The target is a barstar (barnase inhibitor) domain-containing protein from Bacillales.

Target sequence: MNKIFIIDGEKFSDFKGFCKEFSNVVLSGKHEWNGNLDAFNDILYGGFGNIESGEEYTIIWRNSVKSKRDLGYEETIIKLNEILKNCHPTNKERVIQEIRDAKMNKGSTIFDWIEEIILDNEI

Starting nanobody, numbered sequentially along the chain: QWQLVESGGGLVQAGGSLRLSCTASGFTFSRYQMGWYRQTAGNEREWVAFIHDDGETFYADSVKGRFTISRDNAKNTVYLQMNSLKPEDTAVYYCAAQWRPYGPPSWGQGTPVTVSS

Folding the sequences together gives this model.
Amino acid sequence: MNKIFIIDGEKFSDFKGFCKEFSNVVLSGKHEWNGNLDAFNDILYGGFGNIESGEEYTIIWRNSVKSKRDLGYEETIIKLNEILKNCHPTNKERVIQEIRDAKMNKGSTIFDWIEEIILDNEI
Amino acid sequence: QWQLVESGGGLVQAGGSLRLSCTASGFTFSRYQMGWYRQTAGNEREWVAFIHDDGETFYADSVKGRFTISRDNAKNTVYLQMNSLKPEDTAVYYCAAQWRPYGPPSWGQGTPVTVSS
Repeated sequence: MNKIFIIDGEKFSDFKGFCKEFSNVVLSGKHEWNGNLDAFNDILYGGFGNIESGEEYTIIWRNSVKSKRDLGYEETIIKLNEILKNCHPTNKERVIQEIRDAKMNKGSTIFDWIEEIILDNEI
Repeated sequence: QWQLVESGGGLVQAGGSLRLSCTASGFTFSRYQMGWYRQTAGNEREWVAFIHDDGETFYADSVKGRFTISRDNAKNTVYLQMNSLKPEDTAVYYCAAQWRPYGPPSWGQGTPVTVSS
């Protein structure tokens, strides 16, 4: 049976809210995902919460147009500044440039990153 | 779960060469930055070589000119060619993967390298 997870964009308006909603829906509220993107990929690959290793599932993102706005460039700048403080030294210049781009409404947003990771785990 | 599996470690005399390999599964390899770290007993892991998702390479000063990192996205494999090895290169070498610049690395189990004088 293919599991279905419904993420409702009306239940959150920022990245912290998304992390909480994701944790409630996919991790059954037993584990809290703090927004680490490598951990996000590992969770979606399986073995945590309601996802068994190798299990097929579907994520339905309701009201995703709202989420695309909420997780847009402003939230992305916030996240990129957090990343800049802790990233590998070889990435500092790239992260600085991504912050500059986001301030001009260019480049990928947090919404785009999350969507890409979700799609990478669909087979 | 996704995996990183290192191989190619061993015992080699100073001045010799080794080639480490790390094969990955369970993620879209081409979107990940890959690297090698090393650790001696009682010390923190230190990065050695790093290759970004766009292919750009970086090296710690202690290994520049002696080590070469490369990747083969078709085989989901990253390599570390280690030449002119020194006893101070003795360590457990760990493969690392991280999603672009945005997350901390995930690790393989490590492959020991011993360089005898």

All structures and binding outcomes here come from prediction, and none has been measured.

What does T28R, in the binder's CDR1 loop, do? Predicted binding stays about the same. Thr28 only grazes the target's Asp120, whereas arginine rests against it and hydrogen-bonds to its backbone. The added contacts bring no clear benefit, so Thr28 stays.

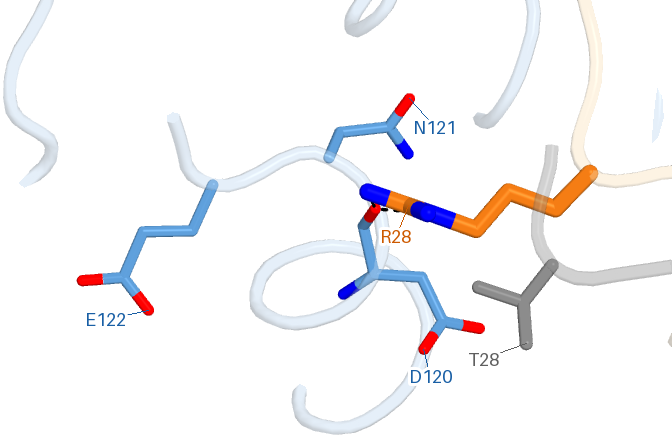
T28R beside target Asp120, Asn121 and Glu122, with the old side chain in gray, the new one in orange and target residues in blue. Each close-up shows one of several predicted models, with close polar atoms joined by dashes; the discussion ignores those that don't recur across predictions.

How does Q98A in CDR3 fare? This candidate is predicted to bind worse. Gln98 lightly touches the target's Asp38 and Asn91, and with alanine the binder has no reliable placement. Glutamine may fill space or support the loop in ways its sparse contacts do not show.

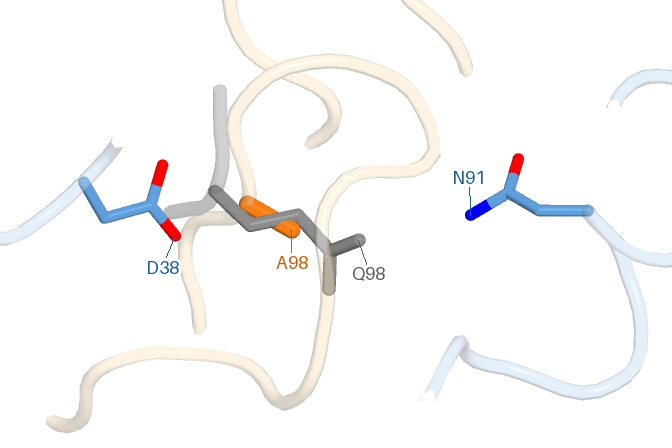
Q98A with target Asp38 and Asn91.

What about R100H, further along CDR3? The mutation is computed to be strongly unfavorable. Arg100 sits near the like-charged Arg94 of the target, but also forms a salt bridge with its Glu116. Histidine, shorter and mostly neutral, probably cannot keep that bridge, and the binding pose becomes uncertain.

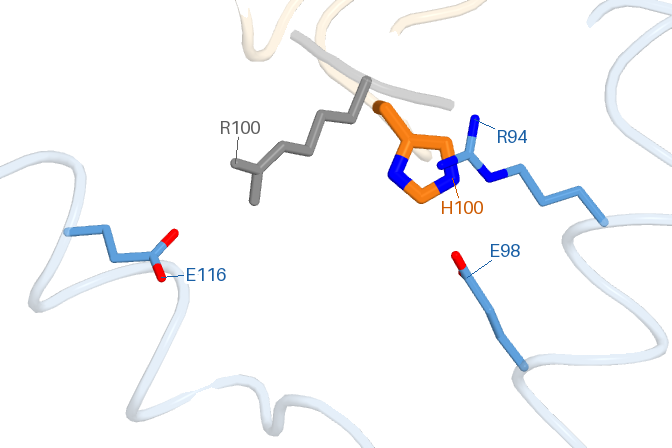
R100H with target Arg94, Glu98 and Glu116.

Does a hydrophobic side chain suit position 98, as in Q98L? It is predicted to bind far worse. Glutamine's faint contacts with target Asp38 and Asn91 give way to a complex that cannot be modelled with confidence. Since leucine retains much of the bulk, both substitutions together suggest that the polar amide matters.

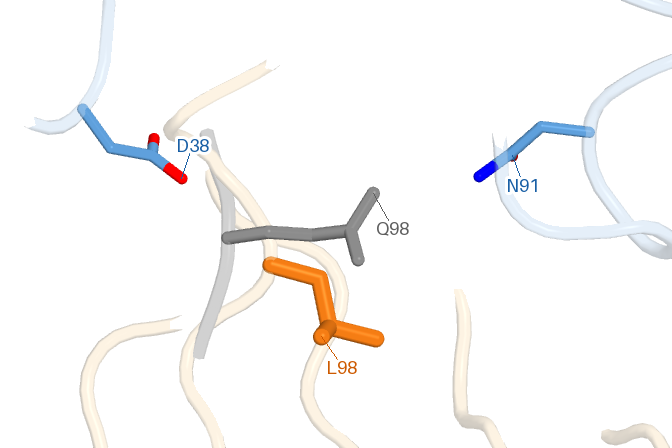
Q98L laid onto the earlier design's pose, near target Asp38 and Asn91.

What happens with R31N in CDR1? The modelled interface improves, making this the best design so far. Arg31 lay against target Glu116 and formed salt bridges with it and Asp120, while asparagine simply hydrogen-bonds to Asp120. Elsewhere, binder Gln1 gains a backbone-to-backbone hydrogen bond with target Gly46, and binder Trp99 settles against Glu116, though binder Pro101 loses its packing against target Val95. A smaller residue may let the neighbors fit better, outweighing the lost salt bridges.

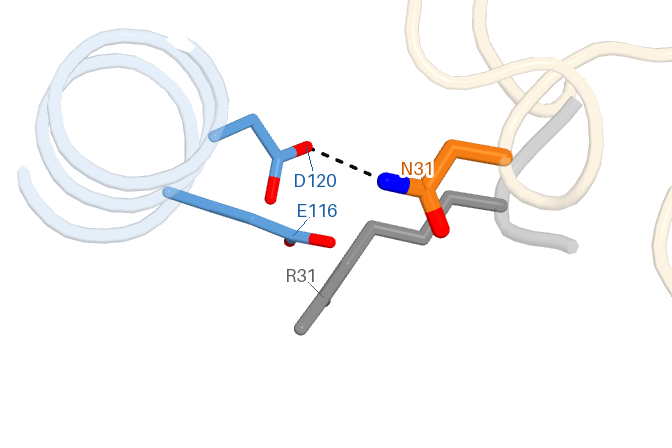
R31N with target Glu116 and Asp120.

With Asn31 carried forward, what does F50T in CDR2 bring? It is predicted to destabilize the complex greatly. Phe50 leans on the target's His88, but threonine only brushes His88 and Thr90. The hydrogen bonds from binder Gln1 to target Gly46 and from binder His52 to Thr90 also disappear, suggesting that the ring helps seat the binder.

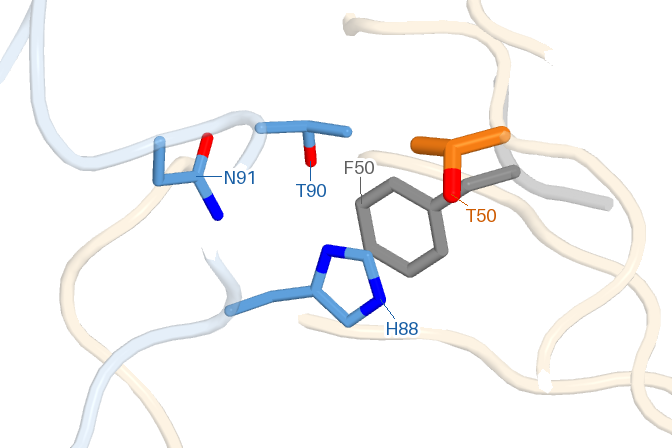
F50T with target His88, Thr90 and Asn91.

Can glutamine stand in for histidine in CDR2, with H52Q? The candidate is predicted to bind much worse. His52 hydrogen-bonds to target Thr90 and Asn91 while resting on Thr90, and no dependable pose emerges without it. Glutamine can also form hydrogen bonds, so the ring's shape and rigidity probably count.

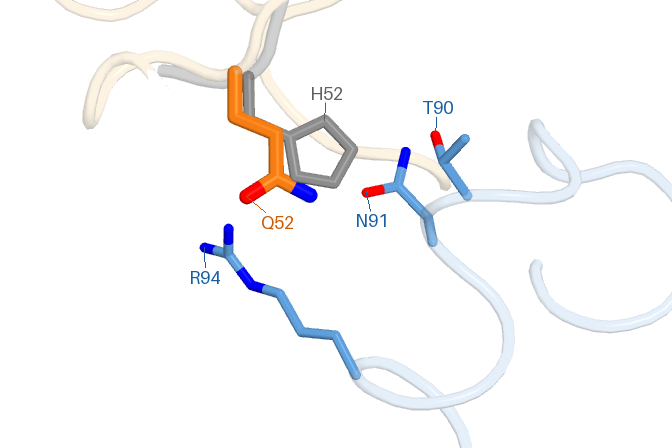
H52Q laid onto the earlier design's pose, near target Thr90, Asn91 and Arg94.

What is the effect of T28L in CDR1? It is computed to be roughly neutral, and is not kept. Leucine turns threonine's glancing contact with target Asp120 into closer packing. As with arginine, more contact here makes little difference.

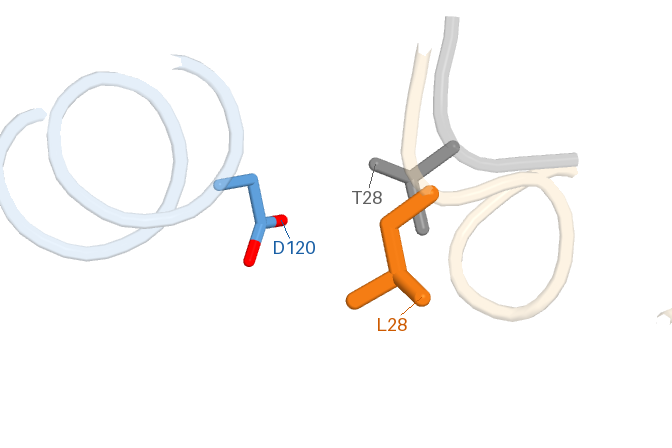
T28L with target Asp120.

How does the complex respond to Y102I in CDR3? The modelled interface deteriorates sharply. Tyr102 nestles among target Leu37, Leu80, Ile83, Glu98 and Trp113, and hydrogen-bonds to Glu98. Isoleucine leaves the pose unresolved, presumably because it has neither the reach to fill this largely hydrophobic pocket nor a hydroxyl for the glutamate.

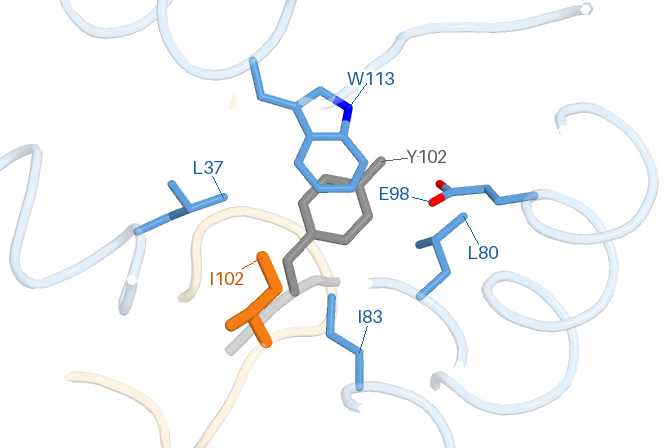
Y102I with target Leu37, Leu80, Ile83, Glu98 and Trp113.

Would an aromatic ring serve in CDR3, through R100F? This is computed to be highly unfavorable. Arginine's salt bridge to target Glu116 is impossible for phenylalanine, and the binder cannot be placed reliably. Taken with the histidine result, this points to a need for a long, positive side chain.

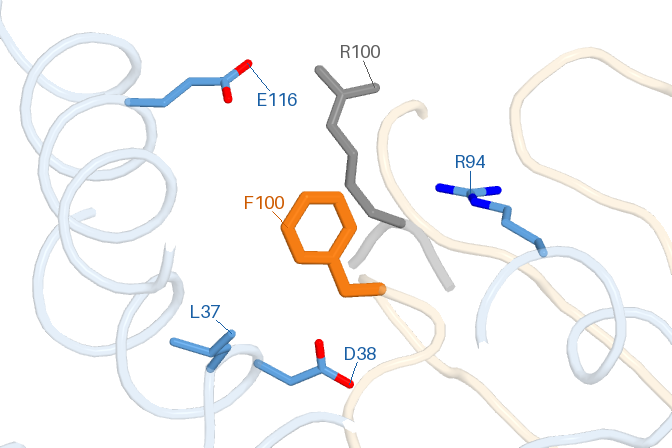
R100F with target Leu37, Asp38, Arg94 and Glu116.

What follows from P105R, near the end of CDR3? It is predicted to destabilize the complex markedly. Proline skims target Asp38, while arginine skims Asn86 and His88 instead. Binder Pro101 regains target Val95, but binder Gln1 loses its bond to target Gly46. These small shifts hardly explain the result; proline may be holding the loop in shape.

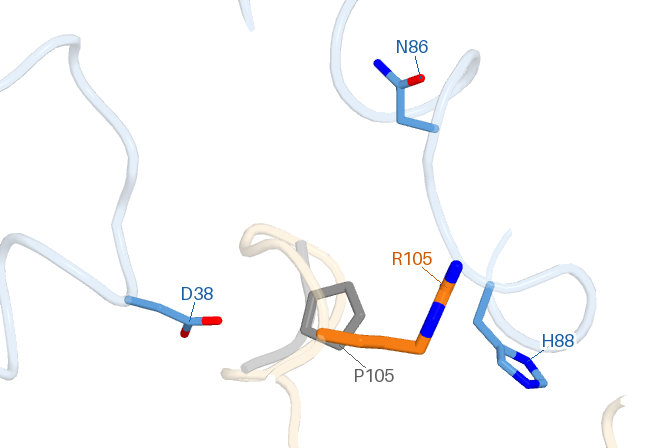
P105R with target Asp38, Asn86 and His88.

And D53I, in CDR2? The candidate is predicted to bind far worse. Asp53 forms a salt bridge with the target's Arg94, and isoleucine yields no convincing pose. The likely cause is that a nonpolar group deprives that arginine of its partner.

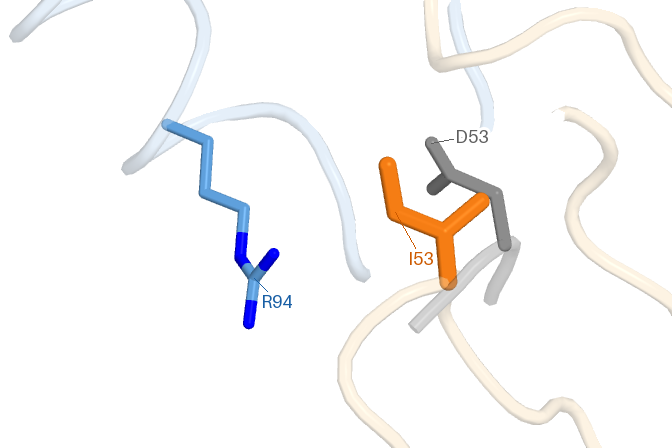
D53I with target Arg94.

Does N31T in CDR1 shift the balance? Predicted binding is essentially unchanged, so Asn31 remains. Threonine gives up the hydrogen bond to target Asp120 and only just reaches it and Glu116. The earlier gain at this position therefore probably owes more to removing arginine than to asparagine's bond.

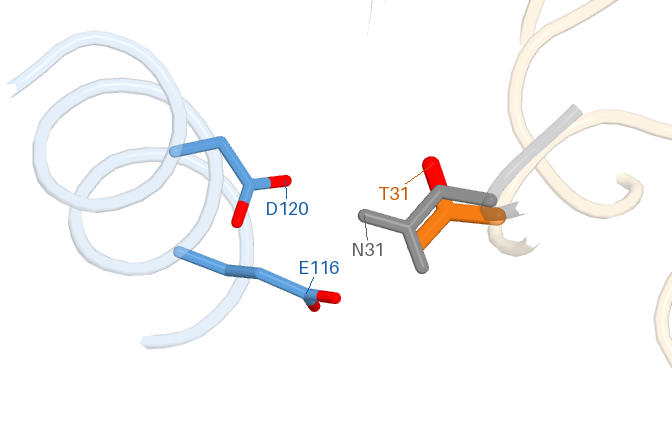
N31T with target Glu116 and Asp120.

What comes of F27N, also in CDR1? It is predicted to bind far better and becomes the best design so far. Phe27 scarcely met target Asn41, whereas asparagine hydrogen-bonds to Asn41 and Asn121 and lies against Tyr45. The backbone of binder Ser25 also gains a hydrogen bond to target Tyr45. A compact amide, able to donate and accept hydrogen bonds, seems to match this polar patch better than a phenyl ring.

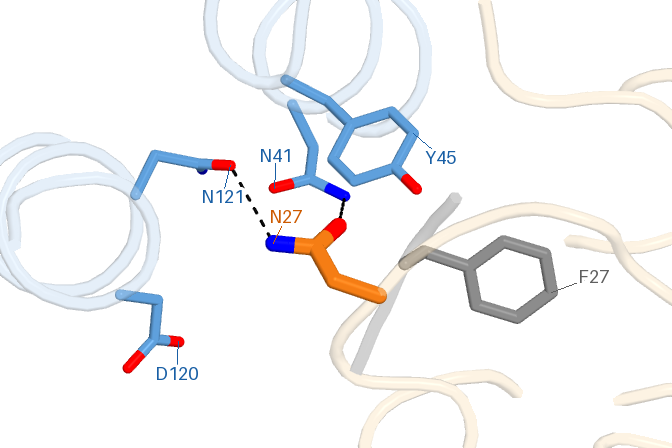
F27N with target Asn41, Tyr45, Asp120 and Asn121.

With Asn27 and Asn31 in place, how does P104E in CDR3 do? It is predicted to stabilize the complex, and is kept. Proline rested on target Asn36; glutamate hydrogen-bonds to that residue and adds a backbone hydrogen bond with target Asp38. Replacing proline frees a backbone NH, which may contribute. The new bonds appear to outweigh the lost packing of binder Trp2 against target Asp42.

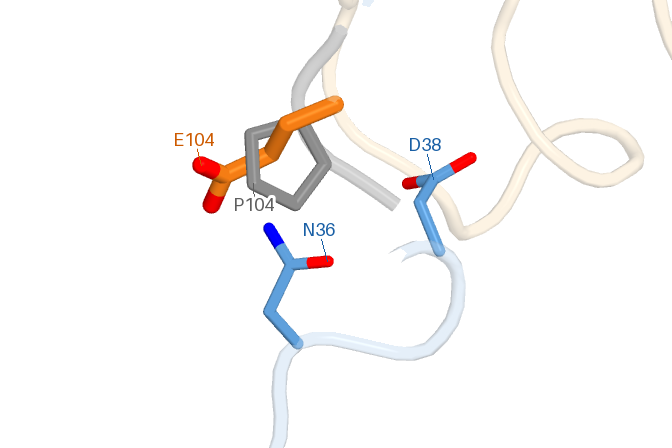
P104E with target Asn36 and Asp38.

What does a smaller ring do in CDR3, as in W99F? The modelled interface deteriorates severely. Trp99 presses against target Leu37, Trp113, Glu116 and Ile117. Phenylalanine keeps Leu37, Ile117 and the backbone hydrogen bond to target Asp38, but loses Trp113 and Glu116. New packing against Asp38, and of binder Pro101 against target Val95, apparently cannot replace the indole's wider reach.

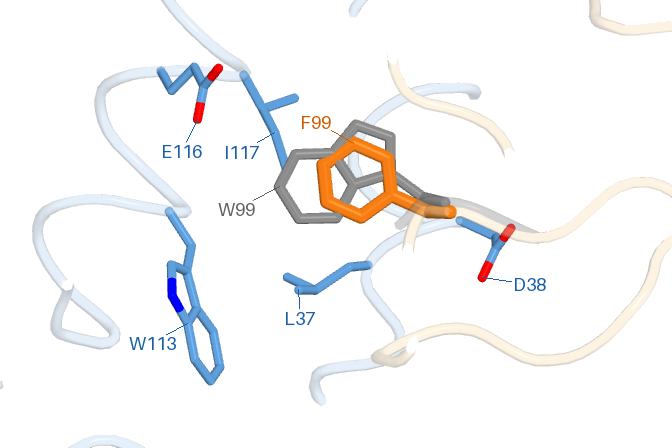
W99F with target Leu37, Asp38, Trp113, Glu116 and Ile117.

The best design overall is F27N+R31N+P104E, which has a confidently modelled interface and is predicted to bind far better than the starting nanobody.

Final sequence: QWQLVESGGGLVQAGGSLRLSCTASGNTFSNYQMGWYRQTAGNEREWVAFIHDDGETFYADSVKGRFTISRDNAKNTVYLQMNSLKPEDTAVYYCAAQWRPYGEPSWGQGTPVTVSS

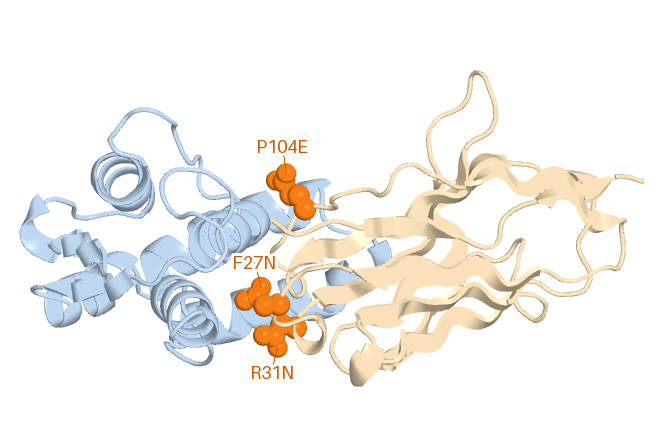
The whole final complex, with the target in pale blue, the binder in pale orange and the side chains of F27N+R31N+P104E as orange spheres.

Against this target, the predictions favor large aromatics in CDR3: Trp99 spanning target Leu37, Trp113, Glu116 and Ile117, and Tyr102 meeting target Leu80, Ile83 and Trp113 while bonding to Glu98. They also favor two charge pairs, binder Arg100 with target Glu116 and binder Asp53 with target Arg94. In CDR2, the rings of Phe50 and His52 suit the target's His88, Thr90 and Asn91.

Around this core, the models prefer hydrogen-bonding side chains at binder positions 27 and 104, where asparagine meets target Asn41 and Asn121 and glutamate meets target Asn36. Binder position 31 does better with a small polar residue than with arginine, and position 28 tolerates both larger side chains tried. The predictions argue against shrinking the core aromatics, breaking the two charge pairs, or assuming that binder Gln98 and Pro105 are free to change because they touch the target so lightly.